The target is an ArsR family transcriptional regulator from Chloroflexota.

Target sequence: MNIRTQILNYLEQNGPSTALLLSQSLDRTVADIRYQLKNLLFQKLIHKTLLPQSYFRGRPAAWFALVDSFPEMLYKRLIRGLFGTVTNFANDEQTRKGLVNQISDALIYDFQPVGSPAVRMNQMVSFLEQLGIKVKWEAGKTGPKVLVVKETLSDLTGNPELSIAILIEAIRKLIEKAAGDHPTA

Starting binder: MKETSRVGDRTYTLEREGNFVLYLVLADDGSYKALIIVGPVSDENFEELLRRFREEVRRARRRQ

Structure prediction before any mutation:
Amino acid sequence: MNIRTQILNYLEQNGPSTALLLSQSLDRTVADIRYQLKNLLFQKLIHKTLLPQSYFRGRPAAWFALVDSFPEMLYKRLIRGLFGTVTNFANDEQTRKGLVNQISDALIYDFQPVGSPAVRMNQMVSFLEQLGIKVKWEAGKTGPKVLVVKETLSDLTGNPELSIAILIEAIRKLIEKAAGDHPTA
Amino acid sequence: MKETSRVGDRTYTLEREGNFVLYLVLADDGSYKALIIVGPVSDENFEELLRRFREEVRRARRRQ
Repeated sequence: MNIRTQILNYLEQNGPSTALLLSQSLDRTVADIRYQLKNLLFQKLIHKTLLPQSYFRGRPAAWFALVDSFPEMLYKRLIRGLFGTVTNFANDEQTRKGLVNQISDALIYDFQPVGSPAVRMNQMVSFLEQLGIKVKWEAGKTGPKVLVVKETLSDLTGNPELSIAILIEAIRKLIEKAAGDHPTA
Repeated sequence: MKETSRVGDRTYTLEREGNFVLYLVLADDGSYKALIIVGPVSDENFEELLRRFREEVRRARRRQ
């Protein structure tokens, strides 16, 4: 098993660690460990903890942790339960539109594009990618065209119809911010 | 405005809401086969998108 895989497995099993602890536990030099940690940081597979989690005296301040592997099964079950409950109690068209509006706002609230129109549309693409939504866009005679290539919302919620409606509303709002009728006004 | 056509196991929809046009192709299981959002569009550009939509539906029916 290569040193990279050993580090990732150790962090998964034991939580955050230091270069020294990894060196000792994996029987590798600190230099080898630091080299691999640098590469794993660059690849965004691990991160430094923002604050030390250890309060023991003399412990190093630099701790490394896996980028959170979401506990996928737990959250998927909770989200599906919540969506099922909400849709069972909110079955009229006006309430459904309100849910779509509120959830789409929650997904996109922090999108603040800057720069030229094409740059802002590219920022929209990157923003959606962080949400697990892959899109492509192109300029055209009829206006910007956004193609949804892949999205994870339908599987996460277990409700494709509601998820597609939320996604459409979220993308419409993002396009208005990035390229709308009056993007600079 | 919304125009929907069923072709085989797929439902084709072109919908305009404000200055945006949605092109959506759904399978019977609720999954999408195409999801494209175009906008902002003018009335003239909407008419062209609608013409292309109707031609696409005709092509899909010939493939049945």

All structures here were modeled, so every effect on binding is a prediction rather than a measurement.

## Step 1: Positions 20 and 45

The binder swaps F20->Y and N45->V together scored below the parent, the starting design. On strand 3, F20 had rested against target R172, I175 and E176, and tyrosine lost E176. In helix 1, valine still touched target T142 but could not supply asparagine's hydrogen bond to the backbone of target K141. Either loss could have mattered.

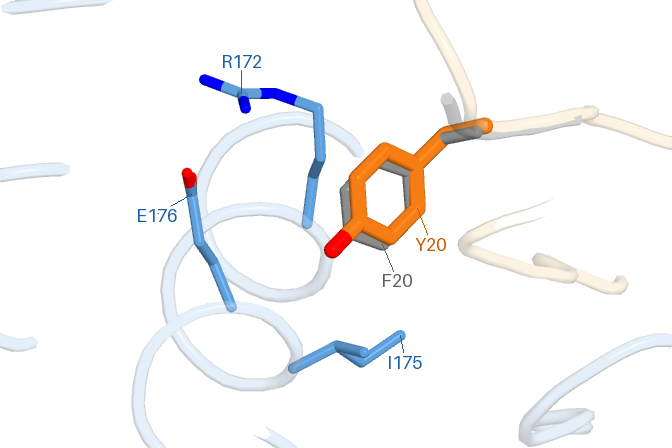
F20->Y beside target R172, I175 and E176, with the old side chain in gray, the new one in orange and target residues in blue. Dashes in these pictures mark polar contacts in a single prediction; the text goes by what most predictions agree on, which may be fewer bonds.

## Step 2: Positions 22 and 37

With L22->F and I37->V, the design scored about level with the parent, which was retained. F22 met target I168 as leucine had. On strand 4, V37 preserved the backbone hydrogen bond to target V146 and the contact with I171, while trading I175 for I168. This greasy patch seemed to tolerate some reshaping.

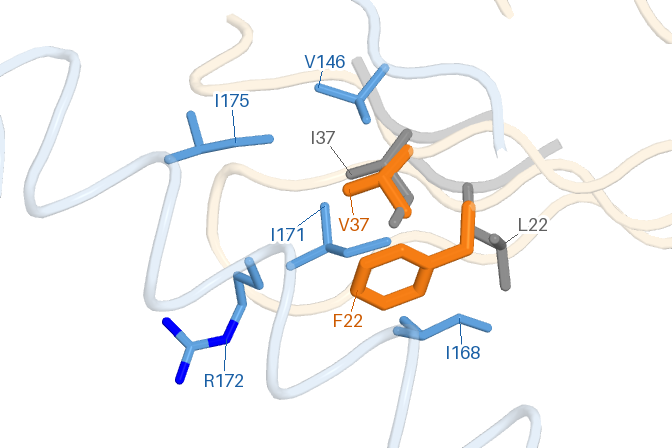
I37->V and L22->F near target V146, I168, I171, R172 and I175.

## Step 3: Positions 19 and 38

N19->D with V38->L made binding less likely, by the model. Neither residue at loop position 19 held a steady target contact. On strand 4, V38 had touched target T142 and K145, but leucine kept only K145, and binder L49 also left T142. Looser packing there was a plausible cause, though the added charge was not tested separately.

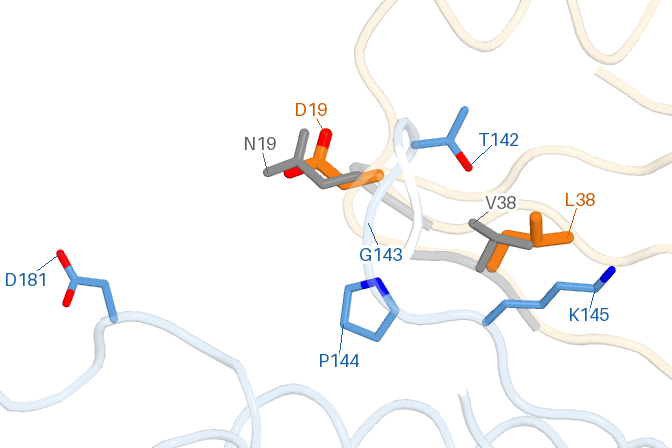
V38->L and N19->D, with target T142, G143, P144 and K145.

## Step 4: Positions 24 and 35

The pair L24->R and L35->K scored far below the parent. The model could no longer place the binder reliably. L24 had lacked a steady contact, but L35, on strand 4, had paired its backbone with target V148 and nestled against V148 and I168. Burying a charge among those nonpolar side chains was probably costly.

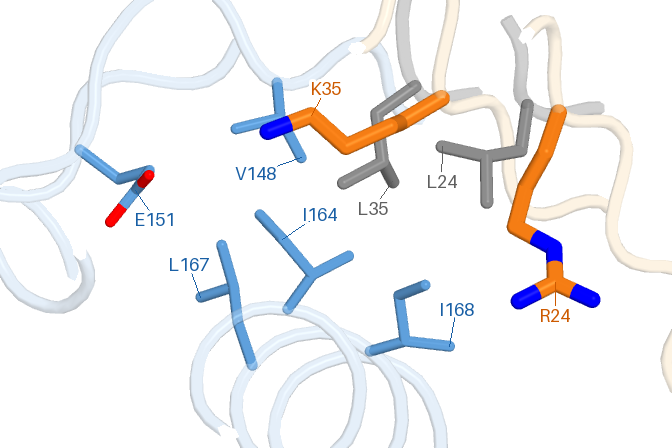
L35->K and L24->R, with target V148, I164, L167 and I168.

## Step 5: Position 37

On its own, I37->V left the design about as likely to bind as the parent, by the model, and was not adopted. Valine, shorter by one carbon but likewise suited to a strand, maintained the backbone bond to target V146 and still reached I171 and I175.

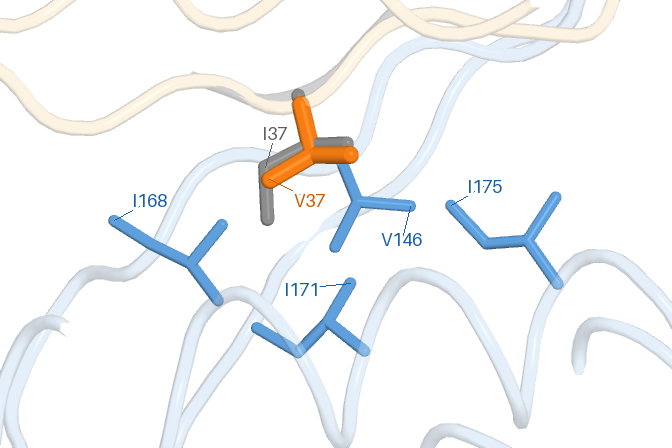
I37->V among target V146, I168, I171 and I175.

## Step 6: Position 41

V41->E scored below the parent. This loop valine had only grazed target T142, whereas glutamate pressed against it and formed a hydrogen bond. However, binder V38 and L49 lost T142, and N45 lost its bond to the backbone of target K141. The new bond apparently came at the expense of a more useful arrangement.

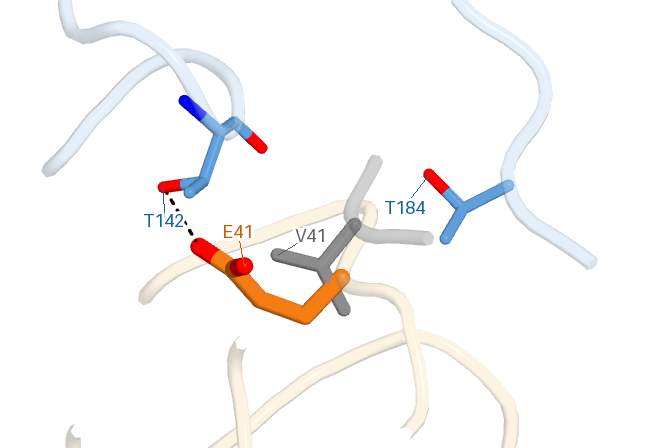
V41->E with target T142 and T184.

## Step 7: Positions 20 and 40

After F20->L and P40->V, the model judged binding less likely. Leucine held target R172 but gave up I175 and E176. In the loop after strand 4, proline had brushed target T142, G143 and P144, while valine lay against A179. That gain may have been too small to offset the reduced coverage of the target helix.

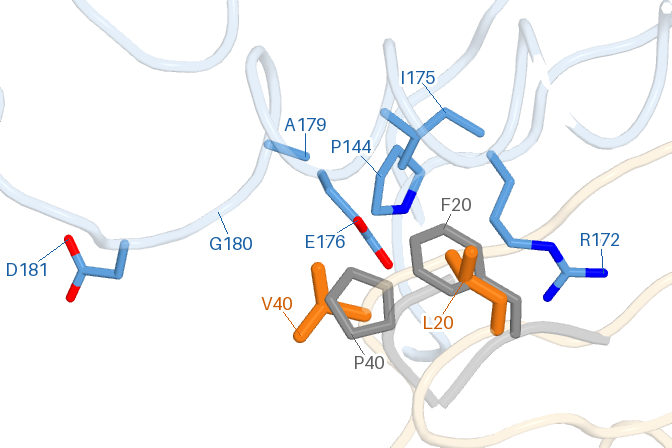
F20->L and P40->V near target P144, R172, I175, E176 and A179.

## Step 8: Positions 35 and 38

Combining L35->K with V38->T put the design far below the parent. No dependable binding arrangement emerged. Threonine resembles valine in shape, and the lysine was shared with step 4, so suspicion fell on a charge facing target V148 and I168. Lysine was never tried alone, however.

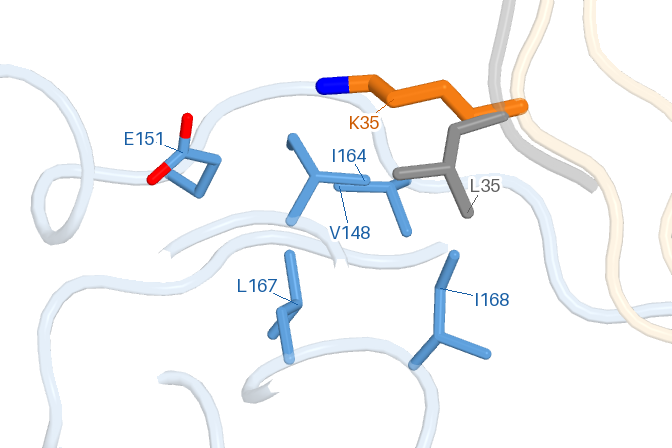
L35->K, with target V148, E151, I164, L167 and I168.

## Step 9: Position 33

The single swap K33->F scored below the parent. Lysine on strand 4 had made no lasting contact; phenylalanine found target L147, and the binder shifted. Binder Y32 gained a hydrogen bond to target E151, and binder F20 and L24 picked up target I168 and I164, respectively. But F20 left target I175 and E176, and L35 lost its backbone bond to target V148. Disturbed strand pairing may have outweighed the gains.

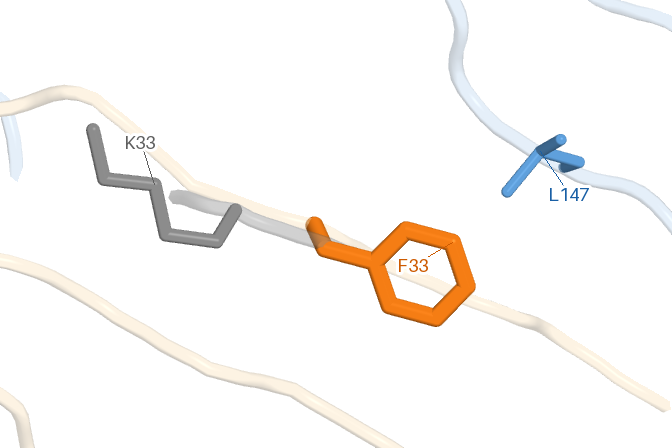
K33->F beside target L147.

## Step 10: Positions 20 and 24

F20->W plus L24->F was less likely to bind than the parent, by the model. Tryptophan covered the same target residues, R172, I175 and E176, and position 24 still had no steady partner. Elsewhere, binder L35 gained target I164, but Y32 lost target V148 and E151, and V38 lost target T142. The added bulk may have altered how the sheet sat.

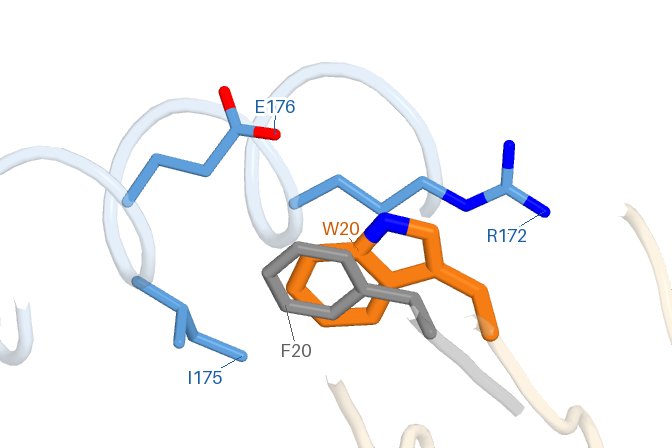
F20->W against target R172, I175 and E176.

## Step 11: Position 26

L26->I scored much the same as the parent, which stayed in place. Leucine on strand 3 had only skimmed target I164, and isoleucine made no steady contact, suggesting that this position contributed little.

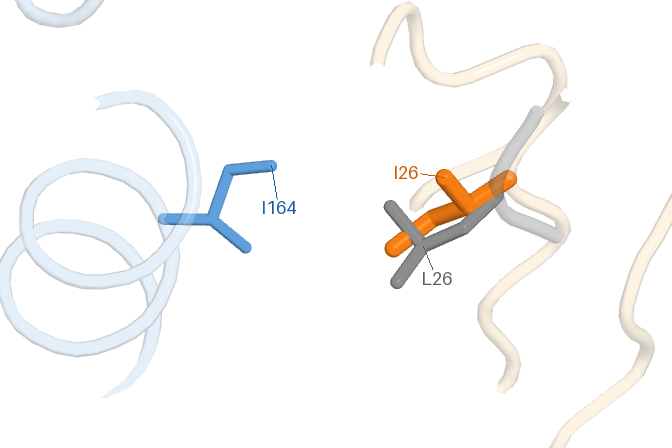
L26->I near target I164.

## Step 12: Position 20

F20->K scored above the parent and was carried forward. Lysine retained the contacts with target R172, I175 and E176 and added a salt bridge to E176. Its hydrocarbon stem could plausibly stand in for the ring while its charged tip met the acid. Binder P40 also settled onto target P144, and V38 moved from target T142 to G143.

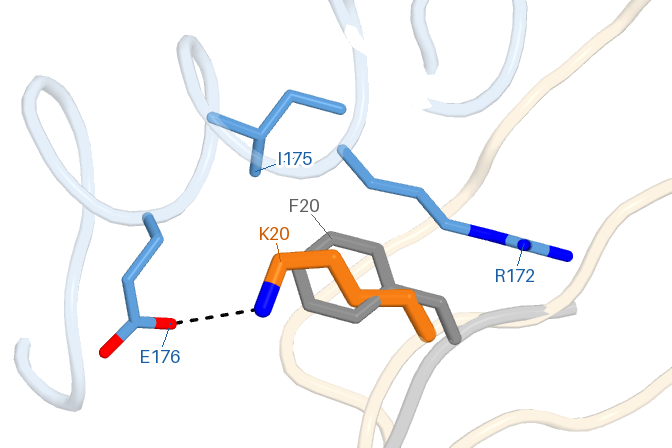
F20->K with target R172, I175 and E176.

## Step 13: Positions 20 and 40

K20->F and P40->Q made the design more likely to bind than the K20 parent, by the model, and it became the new parent. The restored phenylalanine touched target R172 and I175, without the salt bridge. Glutamine kept target P144, reached A179 and hydrogen-bonded to its backbone. Only Q40 now differed from the start, so it earned the credit, probably through a bond that neither proline nor valine could offer.

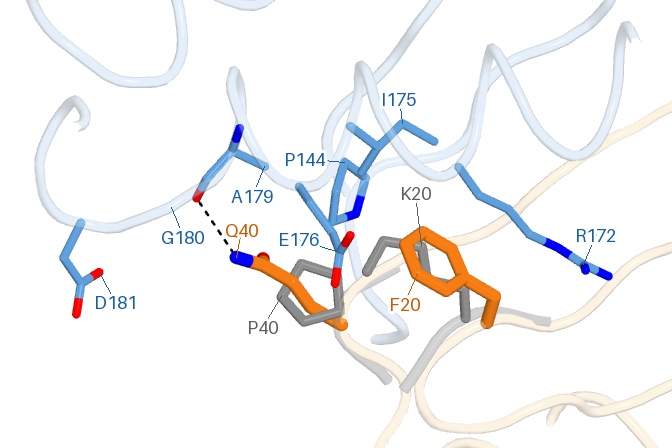
K20->F and P40->Q near target P144, R172, I175, E176 and A179.

## Step 14: Positions 17 and 35

With E17->D and L35->A, the design fell below the parent. On strand 2, E17 had formed a salt bridge with target R172, which the shorter aspartate scarcely reached. Alanine kept the backbone bond and contact with target V148 but lost I168. Binder I37 also left target I168, although L24 picked it up. Either shortened side chain could have been responsible.

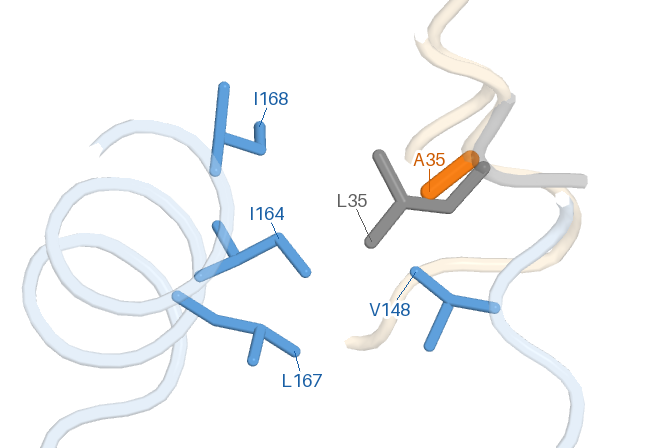
L35->A, with target V148, I164, L167 and I168.

## Step 15: Positions 20 and 37

F20->L together with I37->V was far less likely to bind, by the model. Leucine again held only target R172, dropping I175. Valine kept target V146, I171 and I175 but lost the I168 contact that isoleucine had in this parent. V37 had been harmless earlier, so leucine or the combined thinning of the hydrophobic patch was the likelier cause; the contacts did not fully explain the size of the drop.

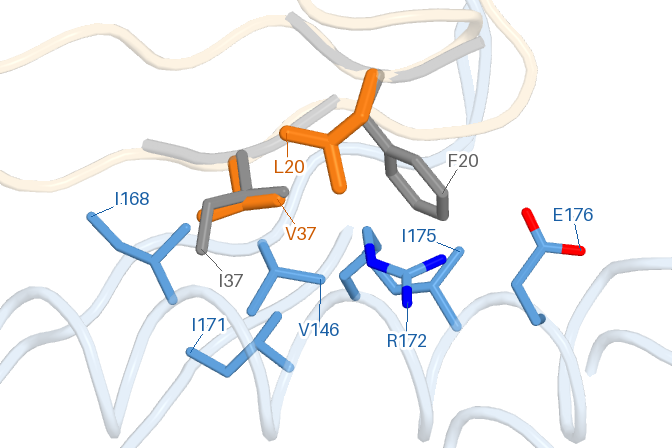
I37->V and F20->L, with target V146, I168, I171, R172 and I175.

## Step 16: Positions 22 and 33

L22->T with K33->F scored above the parent, and both swaps were kept. Threonine still touched target I168, and its hydroxyl added a hydrogen bond to R172. F33 had no steady contact this time. Binder Y32 bonded to target E151 and L35 gained target L167, while I37 left target I168 and E17 kept its salt bridge to target R172 but lost its packing there. Since F33 alone had hurt an earlier parent, T22 was the more plausible contributor, though it was not isolated.

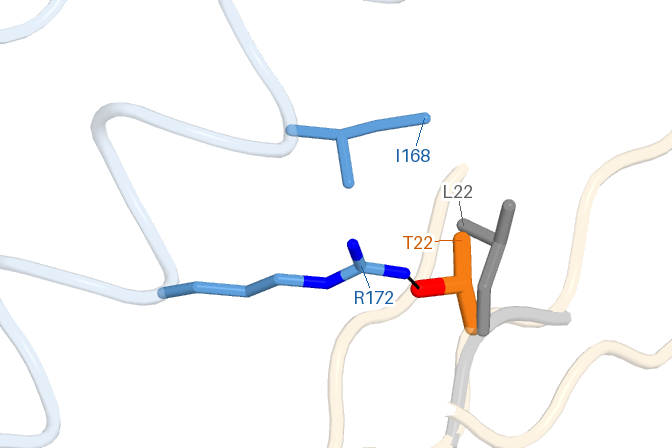
L22->T beside target I168 and R172.

## The resulting design

The best design came from step 16 and differed from the start by L22->T, K33->F and P40->Q. It scored far above the start, with a confidently predicted interface.

Final binder: MKETSRVGDRTYTLEREGNFVTYLVLADDGSYFALIIVGQVSDENFEELLRRFREEVRRARRRQ

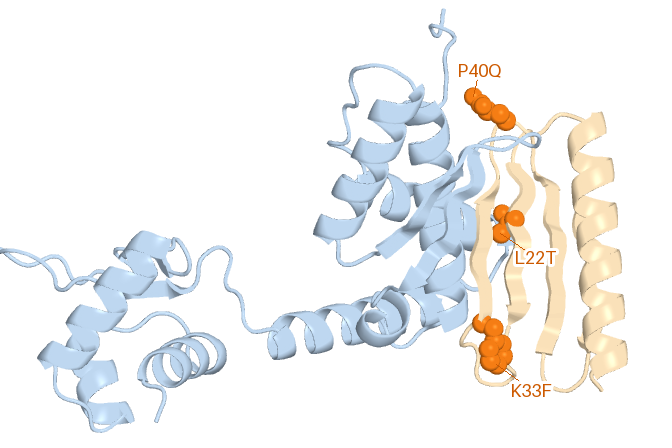
The whole final complex, with the target in pale blue, the binder in pale orange and the side chains changed from the start as orange spheres.

## What the predictions favored

The predictions favored a binder strand paired with the target's strand: backbone bonds ran from binder L35, I37 and G39 to target V148, V146 and P144, with binder I36 lying against target K145 and L147. The nonpolar surface around target V148, I168, I171 and I175 suited leucine at binder position 35 and a branched hydrophobic residue at 37. Position 20 did best with phenylalanine or lysine, each able to span target R172, I175 and E176.

Around that core, the preferred designs had polar side chains with specific partners. Binder Q40 bonded to the backbone of target A179 and had the clearest support. Binder E17 and T22 engaged target R172, Y32 met target E151, and N45 held the backbone of target K141.

The changes to avoid, mostly inferred from paired swaps, were lysine or alanine at binder position 35, leucine at 20, and anything that pulled the binder's helix off target K141 and T142. A new contact was not enough when established ones were lost along the way.